Biochemist: The target is the site-specific tyrosine recombinase XerC from Streptomyces.

Target sequence: MTIEPVTEPGSWGALRVPRARVVPLSAPPASYTAAVERYLTGAGIAKSSARIYRISLTTWGWMLAGEPAPTGPARRGAKPPVFPVPAIDDPALPEVLAELAAARADETDADTVNRELSIARKAIGWWQRQGWIVGDPTIGIERRPAPPDRTKALAEKGCR

Starting minibinder: NREIIRRLKRHLRRRLRAYLRGGISEEEFRRSLRNFAIFLRAERGEYDLDEFLERLLREEAAQ

Folding the sequences together gives this model.
């Protein structure tokens, strides 16, 4: 089986990154995973929340790398691909991320995917304030509607 | 730097092997290759992606 690369300047070359990159005021962490740990420590994320934040940001790490996050037994020992923090600003990334996030949202309950999106945007905002990135690759992703609130229906029937 | 580039290359090699064995689709592999190009260029700027991919394919054919 042969993968036939596109010759000059090819589909591979369509992913060009500008030569004059934005250079942060302080050096970013070497990788996305390091940036996640810097966020969890530097933004004062409560210890009780840090585990879910790390899990959610690891899910985003897979999708930023162009792959769905593993599920079930495949999660064992699986780590997202490593990548440099400035890659988050590449203009090709939002489309890839939106496709994978939509696919995940079709198989995951709304509360979970909405929480994951909120956590990603909090981390992105914090990284922007550090000067490590400029943009937000999640701008094309919308929250999913929540299911009806059955607790409220019970309360209306006099359930205490 | 060198550790990140080494890990990126190792990951793409793993994805290529999965594709050649039918474990992922051509679309999935092309997405991995697209992201690899993004990540490698972000880490070191310009990189001869075509040369690298040709070398990988040659290595996999030789087993």
């Amino acid at each position: 089986m042969t993968i036939e690369p596109v010759t000059e300047p090819g589909s591979w070359g369509a992913l060009r990154v500008p030569r004059a990159r934005v250079v942060p005021l302080s050096a970013p962490p070497a990788s996305y995973t390091a940036a996640v740990e810097r966020y969890l420590t530097g933004a004062g994320i409560a210890k009780s929340s840090a585990r879910i934040y790390r899990i959610s940001l690891t899910t985003w790490g897979w999708m930023l790398a162009g792959e769905p996050a593993p599920t079930g037994p495949a999660r064992r020992g699986a780590k997202p691909p490593v990548f440099p923090v400035p890659a988050i600003d590449d203009p090709a990334l939002p489309e890839v991320l939106a496709e994978l996030a939509a696919a995940r949202a079709d198989e995951t309950d709304a509360d979970t995917v909405n929480r994951e999106l909120s956590i990603a945007r909090k981390a992105i905002g914090w990284w922007q304030r550090q000067g490590w990135i400029v943009g937000d690759p999640t701008i094309g992703i919308e929250r999913r509607p929540a299911p009806p609130d059955r607790t409220k229906a019970l309360a209306e029937k006099g359930c205490r | 730097n060198r550790e990140i580039i080494r890990r990126l290359k190792r990951h793409l090699r793993r994805r290529l092997r999965a594709y050649l064995r039918g474990g992922i689709s051509e679309e999935e592999f092309r997405r991995s290759l697209r992201n690899f190009a993004i990540f490698l260029r972000a880490e070191r700027g310009e990189y001869d992606l075509d040369e690298f991919l040709e070398r990988l394919l040659r290595e996999e054919a030789a087993q």

Structural biologist: All the structures and binding outcomes here are computed predictions, not measurements.

Biochemist: Is the binder's L8F variant a predicted improvement or a regression from the start?

Structural biologist: A regression. L8 only grazes target V82, whereas F8 rests against target P81. But the binder shifts, and its F39 loses target A65 and A87, which may outweigh the gain.

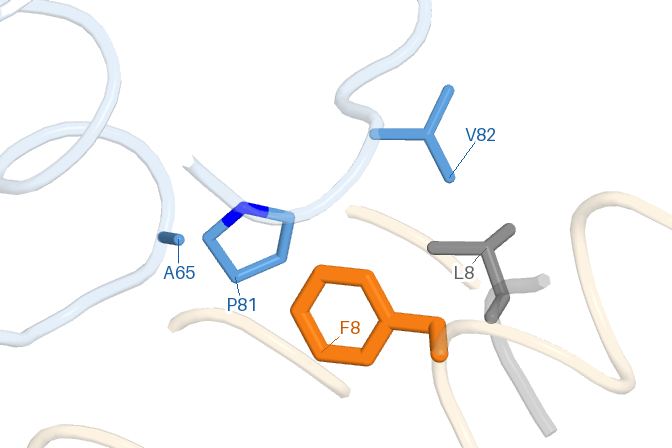
L8F near target A65, P81 and V82, with the old side chain gray, the new one orange and target residues blue. These views use one predicted model apiece and draw its polar contacts as dashes; some don't hold up in repeat predictions, and the text doesn't count them.

Biochemist: Does E43A make it a weaker binder?

Structural biologist: Yes, it is predicted weaker. Binder E43 lies against target P84, which alanine hardly reaches. Binder F39 loses that proline too, so glutamate's length may help seat the second helix.

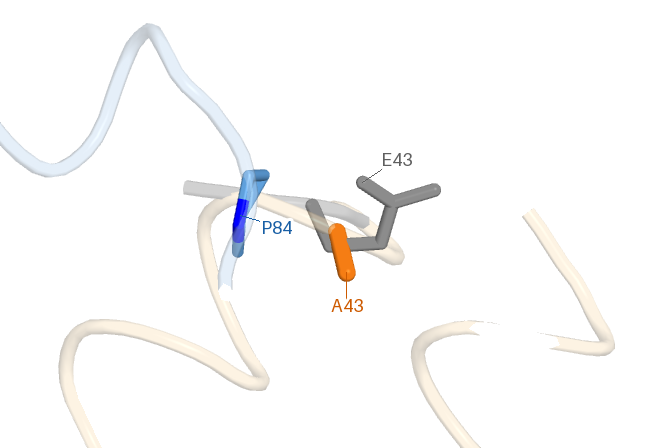
E43A beside target P84.

Biochemist: What is the expected outcome of L33V, I38L and D50Q?

Structural biologist: Probably much diminished binding, with no reliable placement on the target. Only binder I38 had steady contacts, with target D90 and A92. That makes I38L a suspect, though it isn't isolated.

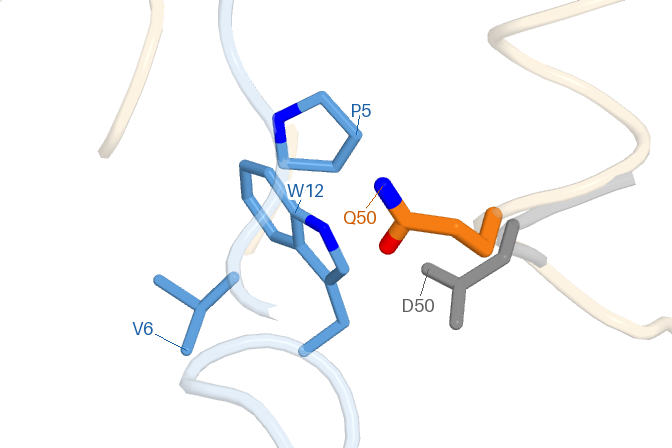
D50Q, overlaid on the earlier pose, with target P5, V6 and W12.

Biochemist: Is R15K predicted to be the better binder?

Structural biologist: No, predicted far worse. Binder R15 forms a salt bridge with target E67, and with lysine no convincing complex emerges. The charge is kept, so arginine's reach or broad hydrogen-bonding tip may matter.

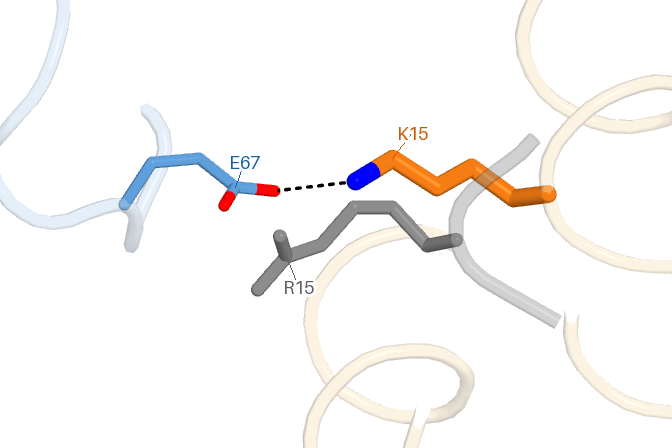
R15K beside target E67.

Biochemist: Is modelled binding preserved, improved or reduced following R6I, L8F and N35I?

Structural biologist: Improved, making this the best design so far. Binder N35 hydrogen-bonded to the backbone of target L64 and A65; isoleucine instead nestles among target L64, F83, V96 and L100, a greasy patch that plausibly prefers a nonpolar partner. The binder shifts, and its H11 and R15 gain hydrogen bonds to the target backbone. Its I6 and F8 make little or no contact, but no change can take sole credit.

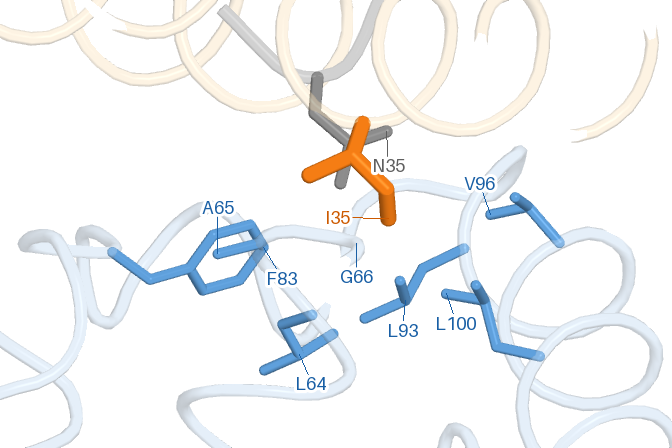
N35I among target L64, A65, F83, V96 and L100.

Biochemist: Against that design, is the I4L, F8L and R31K variant an improvement or a regression?

Structural biologist: A predicted regression. Binder position 4 still meets target V82, but position 8 loses its light contact. K31 keeps arginine's neighbors without the salt bridge to target E99. Either loss could contribute.

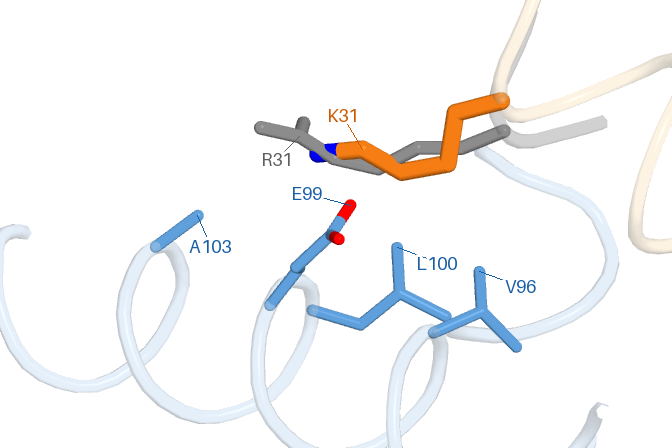
R31K near target V96, E99 and L100.

Biochemist: Do R14H, S32W and I35M weaken binding?

Structural biologist: Yes, greatly, in the prediction. Binder H14 lacks arginine's salt bridge to target E67, W32 brings bulk against target A65 and G66, and M35 trades target L100 for L93. Binder H11 also loses its backbone hydrogen bond, so the blame is hard to assign.

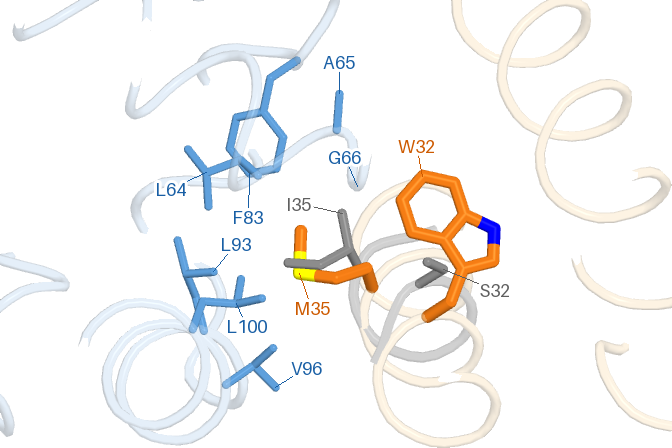
I35M and S32W with target A65, G66, L93 and L100.

Biochemist: What should we expect from R7E?

Structural biologist: Probably improved binding, and it becomes the best design so far. Binder R7 had no stable contact, and E7 merely brushes target P81 and V82. The benefit may be indirect: binder H11 gains target P81, and binder S32 hydrogen-bonds to the backbone of target G66.

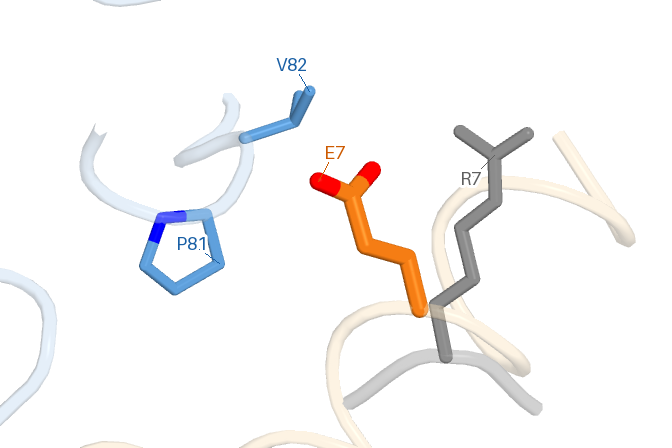
R7E near target P81 and V82.

Biochemist: Is adding L56F predicted to give a better binder?

Structural biologist: No, a far worse one, docked differently. Neither side chain at this position in the binder's third helix steadily touches the target, so direct contacts don't explain it.

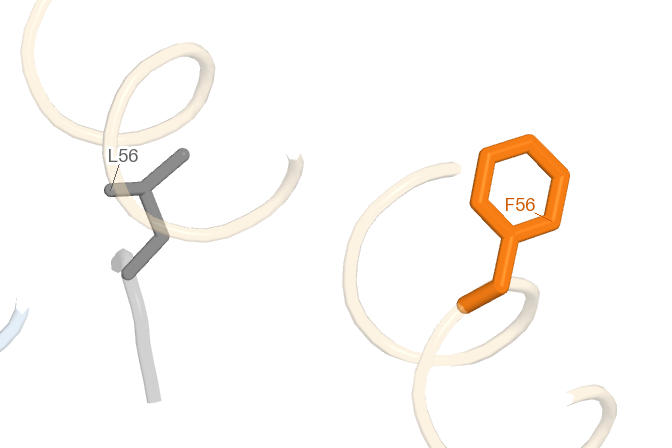
L56F, with the old binder overlaid on the new pose.

Biochemist: Is binding preserved, improved or reduced after E3R, I5Y and E46Q?

Structural biologist: Predicted to improve, so all three carry forward. Binder positions 3 and 5, in the first helix, and 46, in a loop, have no lasting target contact before or after. Binder F8 gains packing against target V82, but the cause of the improvement is unclear.

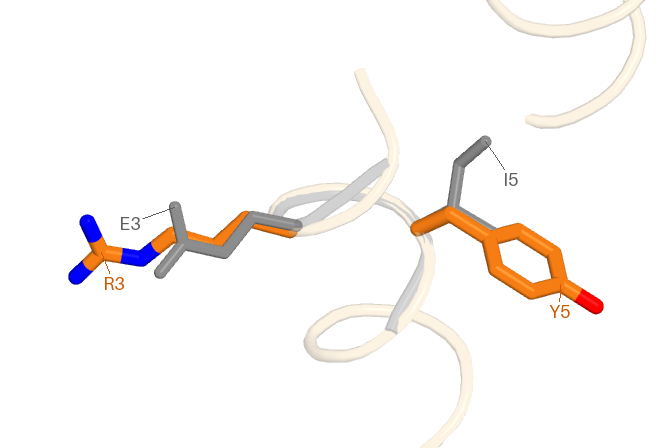
E3R and I5Y on the binder.

Biochemist: Is S32Y an improvement or a regression over the best design so far?

Structural biologist: A large predicted regression. Serine's hydrogen bond to the backbone of target G66 gives way to a ring against target A65, and binder I35 loses both those residues. There may be too little room for tyrosine so near the backbone.

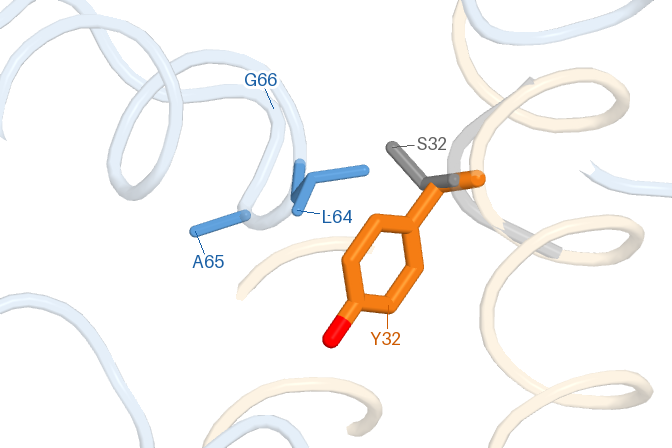
S32Y beside target L64, A65 and G66.

Biochemist: Would E7K, R15F and I38V make a weaker binder?

Structural biologist: Yes, it is modelled as much weaker. Binder K7 loses a glancing contact with target V82, F15 gives up target E67, and the shorter V38 no longer reaches target A92 or L93. Both lost charge pairing and thinner packing could contribute.

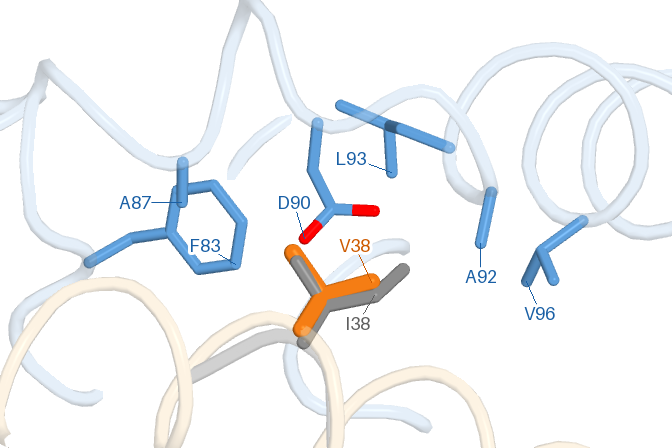
I38V among target F83, A87, D90, A92 and L93.

Biochemist: What is the expected outcome of F8Y, R31N and R41H?

Structural biologist: Probably sharply diminished binding. Binder Y8 keeps the ring's contacts and adds a hydrogen bond to the backbone of target L64. But replacing binder R31 and R41 removes salt bridges to target E99 and D90, respectively, which may cost more.

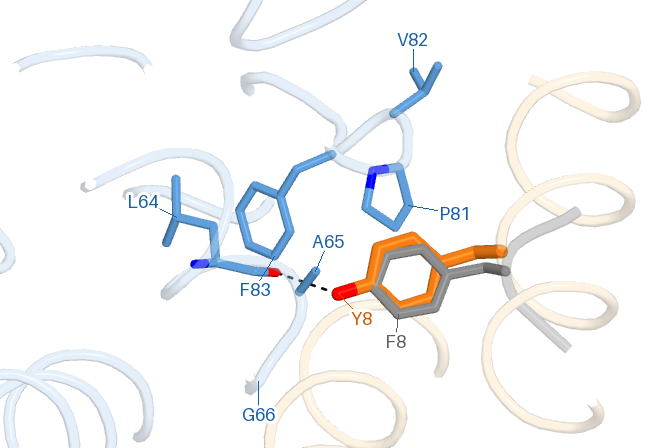
F8Y with target L64, P81, V82 and F83.

Biochemist: Is the I38M variant predicted to bind better?

Structural biologist: No, far worse. Binder I38 fits among target F83, A87, D90, A92 and L93. Methionine reaches target V96 but abandons F83 and A87. Both side chains are hydrophobic, which suggests that this pocket selects for shape.

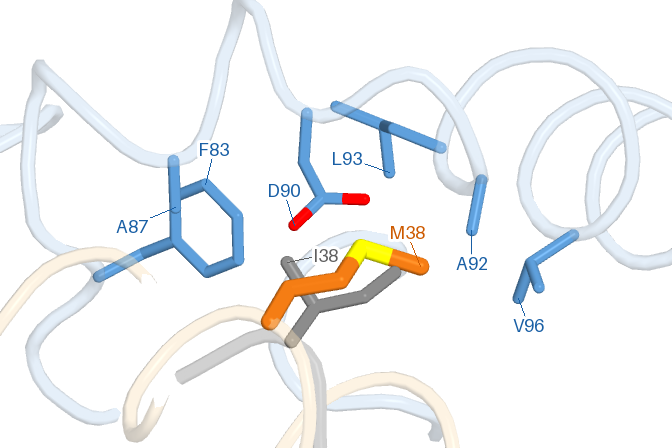
I38M among target F83, A87, D90, A92, L93 and V96.

Biochemist: Do I4V, E28R and I38W preserve, improve or reduce predicted binding?

Structural biologist: They reduce it greatly, leaving no dependable bound arrangement. Binder I4 lay against target V82, and binder E28 skimmed target G66. Tryptophan may overfill the pocket that held I38, though the other changes cloud that inference.

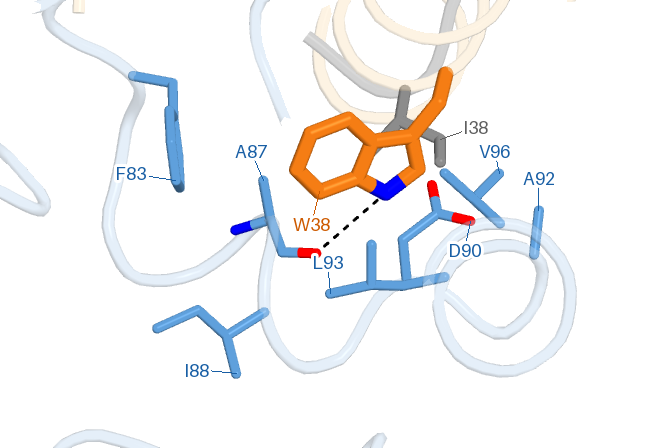
I38W with target F83, A87, D90, A92 and L93.

Biochemist: Is the I4A, E28D and R41M variant an improvement or a regression?

Structural biologist: A large predicted regression, with the binder's placement uncertain. Its position 28 had little contact to lose, but alanine offers less surface to target V82, and methionine cannot form arginine's salt bridge with target D90.

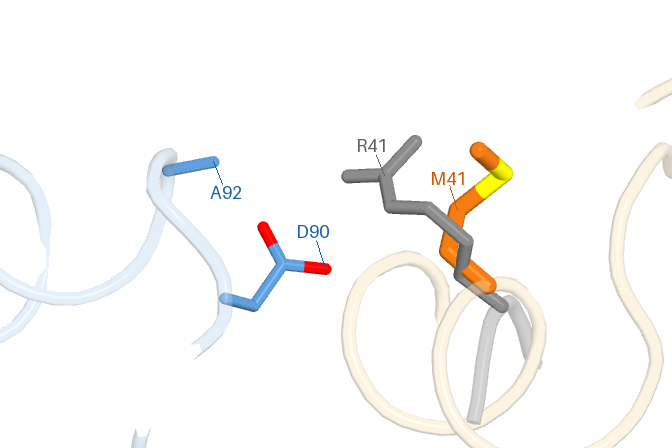
R41M, overlaid on the earlier pose, near target D90 and A92.

Biochemist: Do I35A, I38W and F39M weaken the binder?

Structural biologist: Yes, it is predicted far weaker, and no trustworthy complex forms. Alanine would withdraw packing from target V96 and L100, tryptophan could crowd the adjacent pocket, and methionine replaces the ring against target P84. Their effects can't be separated.

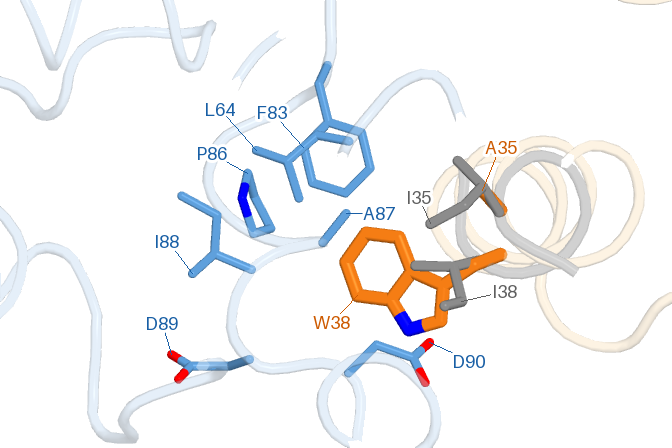
I38W and I35A, overlaid on the earlier pose, near target L64, F83, A87 and D90.

Biochemist: Which design is best overall?

Structural biologist: The one carrying E3R, I5Y, R6I, R7E, L8F, N35I and E46Q, which is predicted to bind far better than the start.

Final sequence: NRRIYIEFKRHLRRRLRAYLRGGISEEEFRRSLRIFAIFLRAERGQYDLDEFLERLLREEAAQ

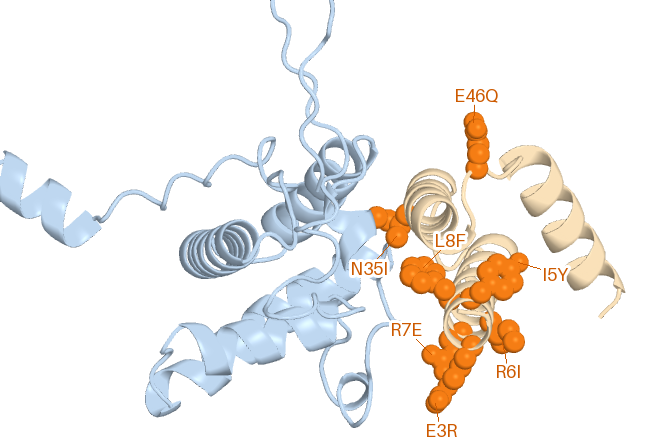
The final complex, with the target pale blue, the binder pale orange and side chains that differ from the start as orange spheres.

Biochemist: So what does this target want from a binder?

Structural biologist: The predictions favor a hydrophobic center on the binder's second helix: isoleucine at 35 against target V96 and L100, and isoleucine at 38 among target F83, A87 and L93. Around it, binder R31 and R34 pair with target E99, binder R41 pairs with target D90, and binder F39, A42 and E43 cover target P84. A small serine at binder position 32 suits the backbone of target G66.

On the first helix, they favor I4 and F8 against the target's stretch from P81 to F83, although L8F alone is unfavorable in the starting design. Binder H11 and R15 supply polar partners for target E67.

They disfavor bulk at binder position 32, reshaping I38, trimming E43 to alanine and replacing the interface arginines, even with lysine. Positions away from the interface also need care, since L56F alone changes how the binder is predicted to dock.